Minibinder mutations against a cyanobacterial tetratricopeptide repeat protein

Target, a tetratricopeptide repeat protein from Cyanophyceae (possibly a single domain of it): MEIPTIAADNTTKATPKVTPKVTPKVDQRAADQYRQQGLSYRQQQRFDEAIAALEKSVSLDPNNLDGRIILGWTQHLAKQPEAAALSLWEAAYRSPTATPVFNAIGIVYLVRGDLPQSVLLHSWAAMLKPDNEIAYYNLSLAYQRLQQYDLAIAYASQAMQLEPNNPHPFIAKAIAQWSSGDRSSAKQTWQQAISIDGRYNNAEFLNFLNEAGFSTDQIQIAKQMVLSGNGL

Starting binder, 74 residues: MTREEIKYEILRLLKKIDEMDDDDDDDDEKLKKYKKKLKELLKKGKFGGFVKDFVERVLKMKKEQREAKRKRKK

This is the structural model for those sequences.
Amino acid sequence: MEIPTIAADNTTKATPKVTPKVTPKVDQRAADQYRQQGLSYRQQQRFDEAIAALEKSVSLDPNNLDGRIILGWTQHLAKQPEAAALSLWEAAYRSPTATPVFNAIGIVYLVRGDLPQSVLLHSWAAMLKPDNEIAYYNLSLAYQRLQQYDLAIAYASQAMQLEPNNPHPFIAKAIAQWSSGDRSSAKQTWQQAISIDGRYNNAEFLNFLNEAGFSTDQIQIAKQMVLSGNGL
Amino acid sequence: MTREEIKYEILRLLKKIDEMDDDDDDDDEKLKKYKKKLKELLKKGKFGGFVKDFVERVLKMKKEQREAKRKRKK
Repeated sequence: MEIPTIAADNTTKATPKVTPKVTPKVDQRAADQYRQQGLSYRQQQRFDEAIAALEKSVSLDPNNLDGRIILGWTQHLAKQPEAAALSLWEAAYRSPTATPVFNAIGIVYLVRGDLPQSVLLHSWAAMLKPDNEIAYYNLSLAYQRLQQYDLAIAYASQAMQLEPNNPHPFIAKAIAQWSSGDRSSAKQTWQQAISIDGRYNNAEFLNFLNEAGFSTDQIQIAKQMVLSGNGL
Repeated sequence: MTREEIKYEILRLLKKIDEMDDDDDDDDEKLKKYKKKLKELLKKGKFGGFVKDFVERVLKMKKEQREAKRKRKK
């Protein structure tokens, strides 16, 4: 914590006396500057520097929701899932109806493989905002990993209805159908995904699904569909 | 009330708590009332573990925020 500036040293003759600036414990302007600096570092993928700046931002304005969400998400991107969860939970306790917080926490738990908690968090996010396609999409991924394929298919279908031009829910549905043994339906759904974005008909491009929350096993299933030549 | 209806009522009360003005002294009695109702709903729906802990932490945080705001006003 910096000590406030003592009265300015205006030693030239007849200069006006400057009242020292009293800095409150919460310094929103400085916090905003550190947040912007942290986002700039994150854009450069300099995660250690980004997190340090974002931690400073949070310490200067602890009740700023955006600050805590950005810190937690940055920790998630930096592969620090425990720190990410702690930062995002602090946001959730302060803003318990903020849908973006629960979308973020749910994704952190999904990627960690804490599937029952991810389901709870995304269900809560869907209750907060019933047209929240992010929640339904991630519920589909979680339920597929729980081997609850009927639920995974239902939630992916709901996300597809909300975002008909996004290939990711279609890919999620196809993986769940394939895993359930319904290879014919999986093939049809996969063709819909490819019709939206033809890049997904390439096994190496499927690795980008990790950034969309797909597990390694789910990506491997997608690769099996492409490489098997069963109309994927 | 079904368990699903109880979950929606918990959410509704958390939304009311989240929208409360930290400066309004009349809202101390509302917060006390909401806390009591939330405890009843948690018991009625037999919610424990994750949901109960979340609700309790939200209530604790709101109380701390209101107390901190009052100290600054004095």

The site was a largely nonpolar patch of the target's helices, including W89, Y93, F102, W124, M127 and L128, together with a loop bearing P96 and T97. The starting binder laid helix 1 against W124, M127, L128 and the loop, and helix 3 against the region around W89 and Y93. All structures here were computed models, and every binding outcome was predicted from them rather than measured.

A script chose the mutations, and each mutant was built from and compared with the current lead, initially the starting binder. Mutations are always in the binder.

Mutant 1. D18N changed a helix 1 aspartate that lay against target P96 and hydrogen-bonded to T97. After D18N, the binder was predicted to bind more loosely, and the mutation was dropped. The model could not place this mutant reliably. Asparagine is about the size of aspartate but uncharged, so the carboxylate, a strong hydrogen-bond acceptor, may have been what suited the loop.

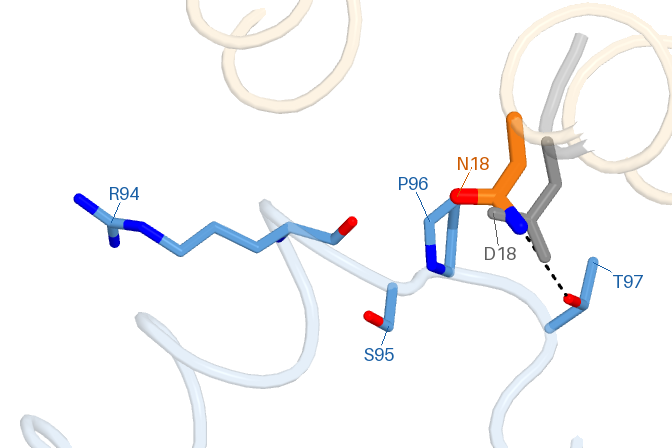
D18N near target R94, S95, P96 and T97, with the old side chain in gray, the new one in orange and target residues in blue. Throughout, dashed lines are the polar contacts of just the one model drawn; some don't hold up in repeat predictions, and the text doesn't count them.

Mutant 2. D18E lengthened the same aspartate beside target P96 and T97 by one methylene. Following D18E, the modelled binding was stronger, and this mutant became the current lead. E18 rested on target S95 and P96 and hydrogen-bonded to T97, now including its backbone. The extra reach probably let the carboxylate settle better against the loop.

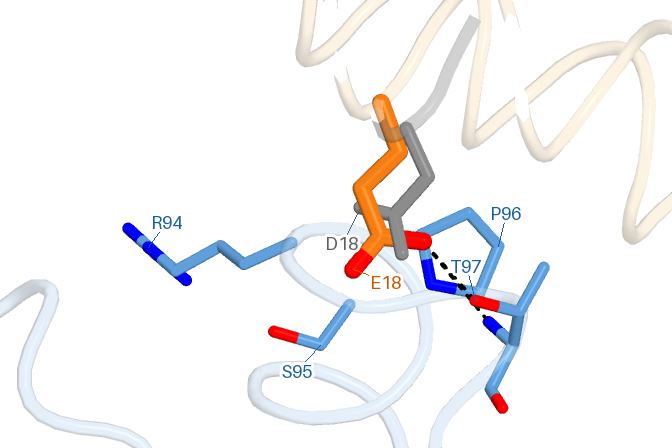
D18E beside target R94, S95, P96 and T97.

Mutant 3. K62H replaced a helix 3 lysine that had no lasting contact with the target. Relative to the current lead, predicted affinity was lowered, so K62 stayed. H62 also stood clear of the target, but binder L14 lost its contact with target P96. The local contacts did not explain the result; histidine's weaker helix propensity may have had an indirect effect.

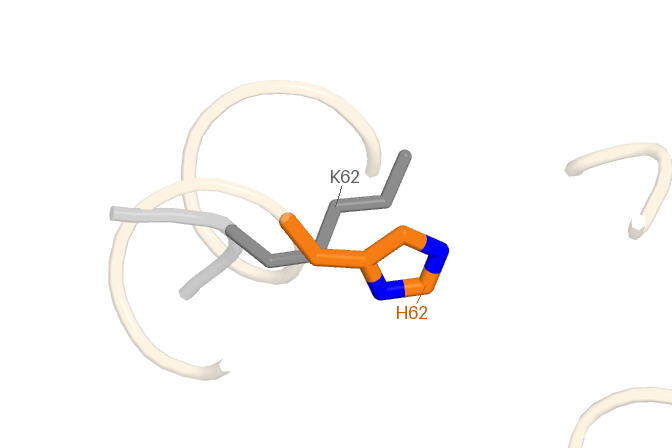
K62H, with no target residue near enough to draw.

Mutant 4. L11I/K15R altered helix 1, where L11 touched target T97 and L128 and K15 touched T97. With L11I/K15R, the binder ranked above the current lead in predicted binding, and both mutations were carried forward. I11 sat against target W124, M127 and L128, while R15 kept the T97 contact and added a hydrogen bond to the L128 backbone. Either a better nonpolar fit or the new bond could have helped; this mutant alone could not separate them.

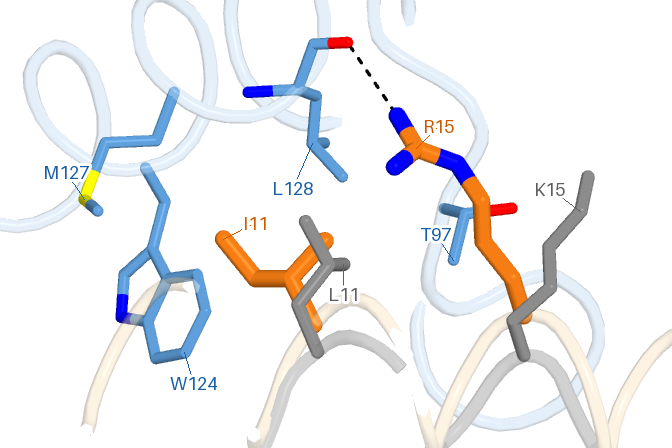
L11I/K15R with target T97, W124, M127 and L128.

Mutant 5. R15K restored lysine in place of the arginine that touched target T97 and bonded to the L128 backbone. As far as predicted binding went, R15K was about neutral, and the current lead kept R15. K15 still lay against T97 but lacked the hydrogen bond. That bond therefore seemed to add little, which pointed to L11I as the main source of the previous gain.

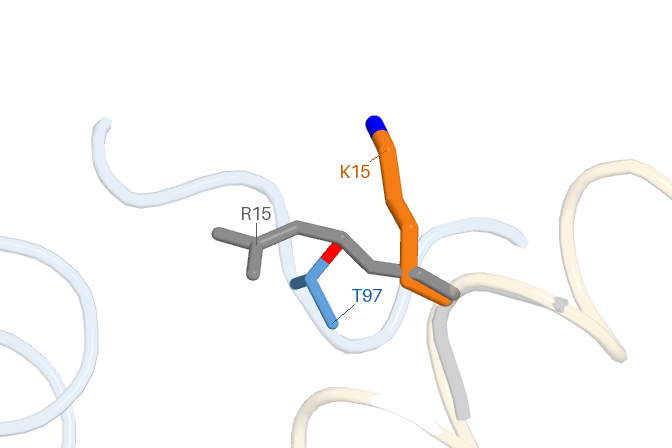
R15K beside target T97, with the earlier binder superposed on the mutant's pose.

Mutant 6. I11R put a long, charged side chain where isoleucine met target W124, M127 and L128. After I11R, the binder was expected to bind far more loosely, and I11 was retained. The binder shifted, and R11 touched M127 and L128 and bonded to the L128 backbone, but no longer reached W124. A hydrogen bond apparently could not repay the cost of placing a charge on this nonpolar patch.

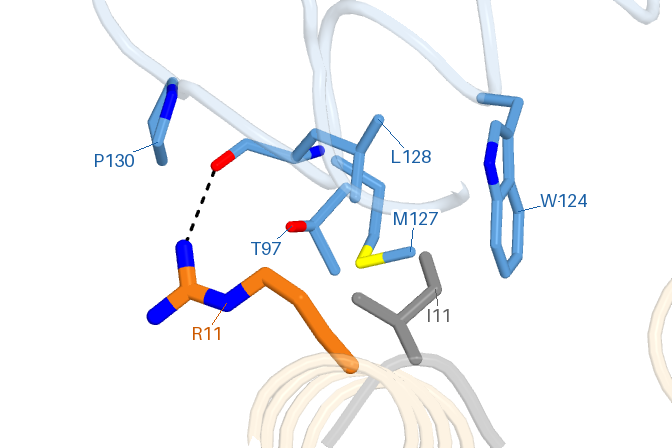
I11R among target T97, W124, M127, L128 and P130.

Mutant 7. E18K/F50R reversed the charge of the glutamate on the target's S95–T97 loop and replaced a helix 3 phenylalanine that touched target Q117 and L120. Following E18K/F50R, computed binding was much weaker, and neither mutation was kept. The binder took a different pose, with K18 on target L128 and R50 on W89. Losing the loop hydrogen bonds or the aromatic packing could each have been responsible.

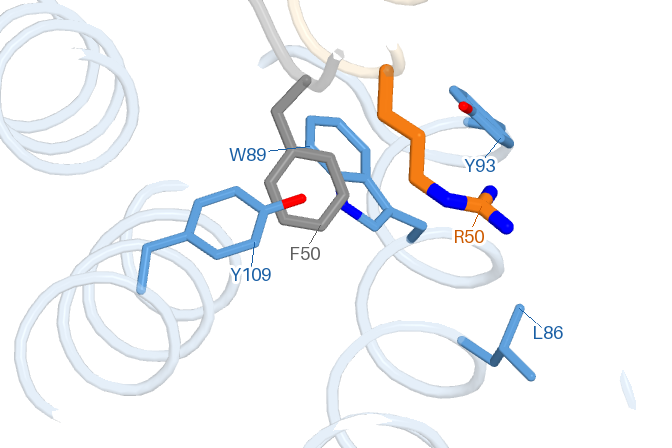
F50R with target L86, W89, Y93 and Y109, the earlier binder superposed on the mutant's pose.

Mutant 8. I10L/R57E changed a helix 1 isoleucine that only grazed target W124 and a helix 3 arginine that lay on target Y93. Predicted affinity was neither clearly raised nor lowered, and the current lead stood. L10 made fuller contact with W124, and E57 kept Y93 while forming a salt bridge with target K17, but binder L14 lost P96. Gains and losses may have cancelled, or the new contacts may have been worth little.

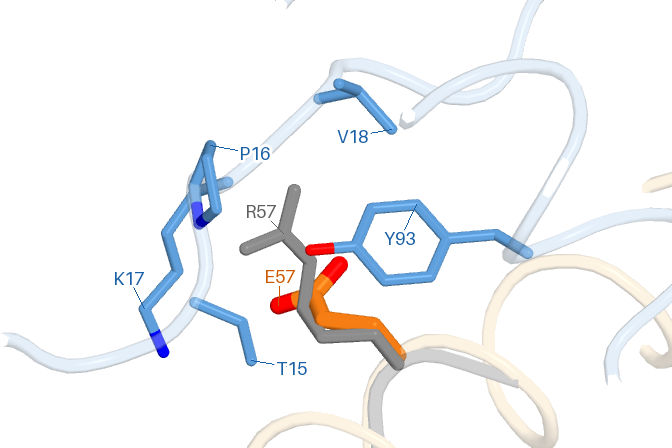
R57E with target T15, P16, K17, V18 and Y93, the earlier binder superposed on the mutant's pose.

Mutant 9. R15Q/V58I replaced the arginine at target T97 and L128 and enlarged a helix 3 valine that sat against target Y93 and P96. With R15Q/V58I, the binder fell far below the current lead in predicted binding, and the pair was discarded. The pose moved, leaving Q15 only brushing T97 and I58 only brushing Y93. Position 15 may have needed a long basic residue, or position 58 may have lacked room for another carbon.

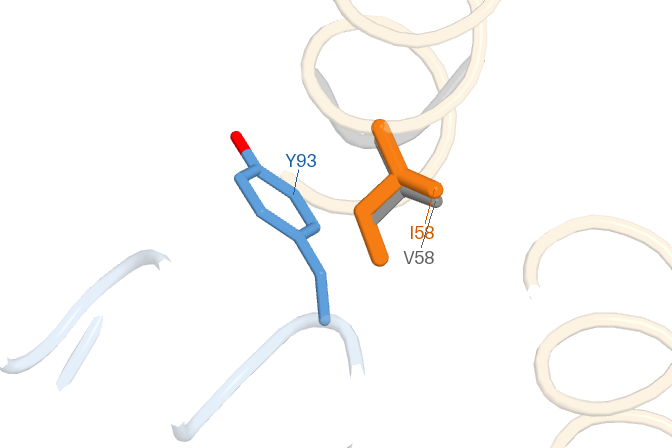
V58I beside target Y93, with the earlier binder superposed on the mutant's pose.

Mutant 10. K7W placed a bulky ring where a helix 1 lysine rested on target M127. For predicted binding, K7W was severely detrimental, and K7 stayed. No dependable complex emerged. Although methionine often pairs well with aromatics, the rigid indole probably did not fit where a flexible lysine had.

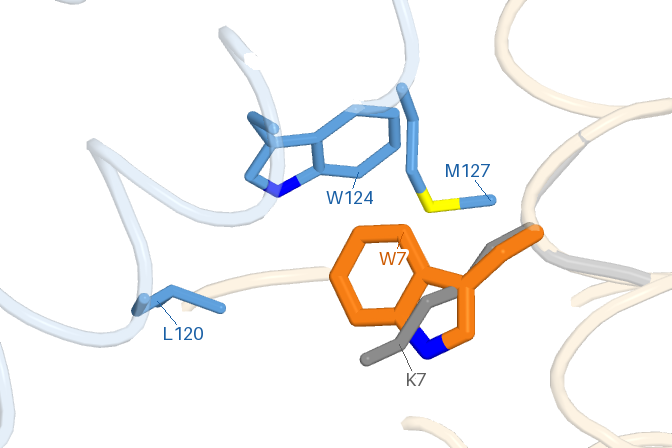
K7W near target L120, W124 and M127, with the mutant superposed on the earlier design's pose.

Mutant 11. L14K introduced a charge at a helix 1 leucine that touched target P96. After L14K, the binder was predicted to bind far more loosely, so the leucine was kept. The mutant's placement was too uncertain to show contacts. Lysine would presumably have had to shed water in a nonpolar spot, and may also have disturbed the binder's own packing.

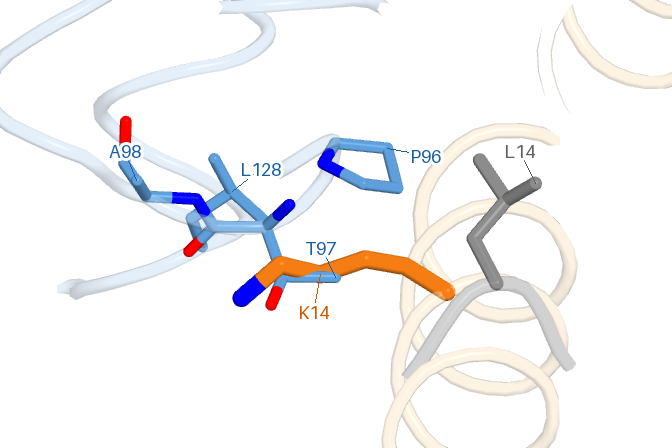
L14K near target P96, T97, A98 and L128, with the mutant superposed on the earlier design's pose.

Mutant 12. E18Y/V58M enlarged the glutamate bonded to target T97 and the valine against target Y93 and P96. Following E18Y/V58M, modelled binding was much weaker, and neither mutation went forward. In a different pose, Y18 lay on P96 and T97 without hydrogen bonds, and M58 had moved to target W124. The result fitted a need for a carboxylate at 18, a small residue at 58, or both.

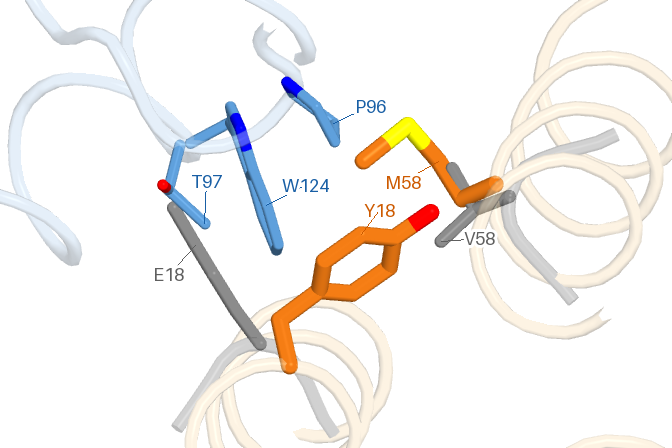
E18Y/V58M with target P96, T97 and W124, the earlier binder superposed on the mutant's pose.

Mutant 13. F54P removed a helix 3 phenylalanine nestled among target W89, A92, Y93, P96 and F102. Predicted affinity was greatly lowered relative to the current lead, which kept F54. The model found no trustworthy binding position. Proline probably both emptied this aromatic pocket and distorted the helix, since it cannot donate a backbone hydrogen bond.

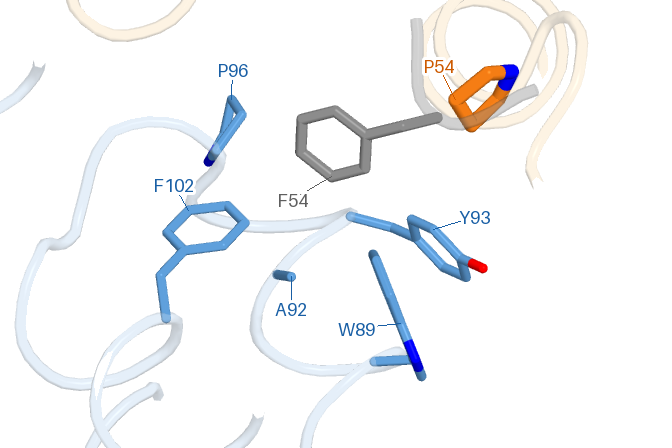
F54P among target W89, A92, Y93, P96 and F102, with the mutant superposed on the earlier design's pose.

Mutant 14. Q65M changed a helix 3 glutamine that made only glancing contact with target N63 and R94. With Q65M, the binder ranked higher in predicted binding and became the current lead. M65 packed against both target residues. Its flexible, nonpolar side chain plausibly suited the aliphatic stem of R94 and extended the edge of the interface.

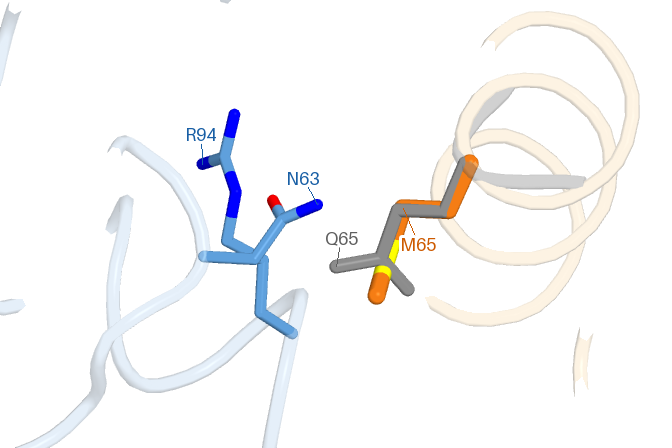
Q65M beside target N63 and R94, with the earlier binder superposed on the mutant's pose.

Mutant 15. G48K/D53N changed a loop glycine with no persistent target contact and a helix 3 aspartate that hydrogen-bonded to target T15. As far as predicted binding went, G48K/D53N was beneficial, and both mutations were adopted. Neither K48 nor N53 held a contact with the target, so the contacts did not explain the gain. A stiffer loop or a more positive net charge might have contributed, but neither mutation was tried alone.

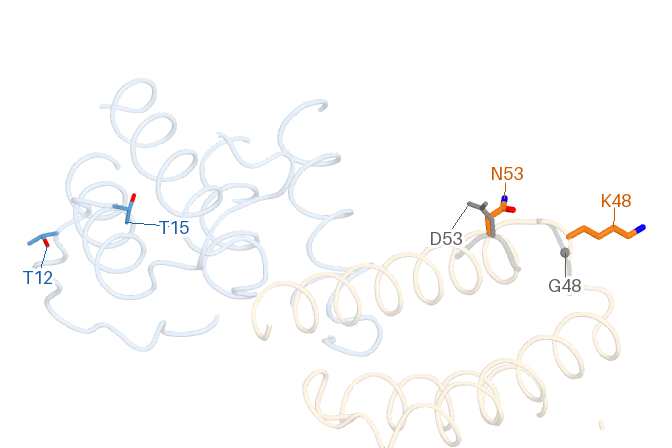
G48K/D53N with target T12 and T15.

The best design carried L11I/K15R/D18E/G48K/D53N/Q65M. Its predicted binding was far better than that of the starting binder, and its interface was modelled with confidence.

Final binder: MTREEIKYEIIRLLRKIEEMDDDDDDDDEKLKKYKKKLKELLKKGKFKGFVKNFVERVLKMKKEMREAKRKRKK

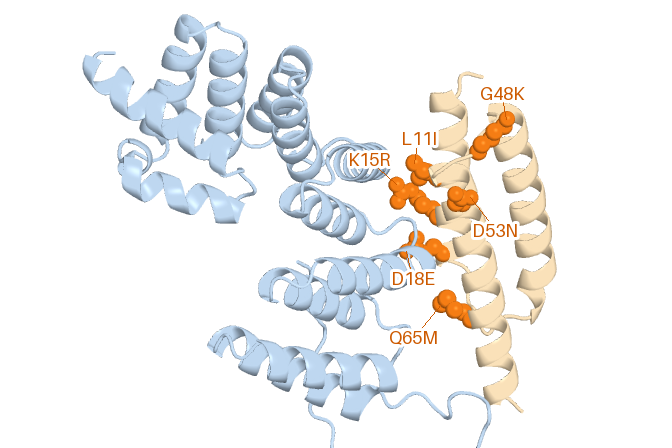
The final complex, with the target in pale blue, the binder in pale orange and side chains that differ from the start as orange spheres.

Overall, the predictions favored a nonpolar center with a polar anchor at the target loop. On binder helix 1, that meant isoleucine at 11 against target W124, M127 and L128, leucine at 14 against P96, and glutamate at 18 bonding to T97. Arginine and lysine served about equally at 15, and K7 and Y8 flanked target M127. On helix 3, F54 filled the pocket around target W89, Y93 and F102, F50 covered W89, L120 and W124, and R57, V58 and M61 lined Y93. Methionine was favored over glutamine at 65, beside target N63 and R94.

The predictions disfavored positive charge at 11 or 14, asparagine at 18, tryptophan at 7, proline at 54 and histidine at 62. Arginine at 50, glutamine at 15, lysine or tyrosine at 18 and larger residues at 58 were also suspect, though seen only in double mutants. An added hydrogen bond or salt bridge did not by itself signal stronger predicted binding.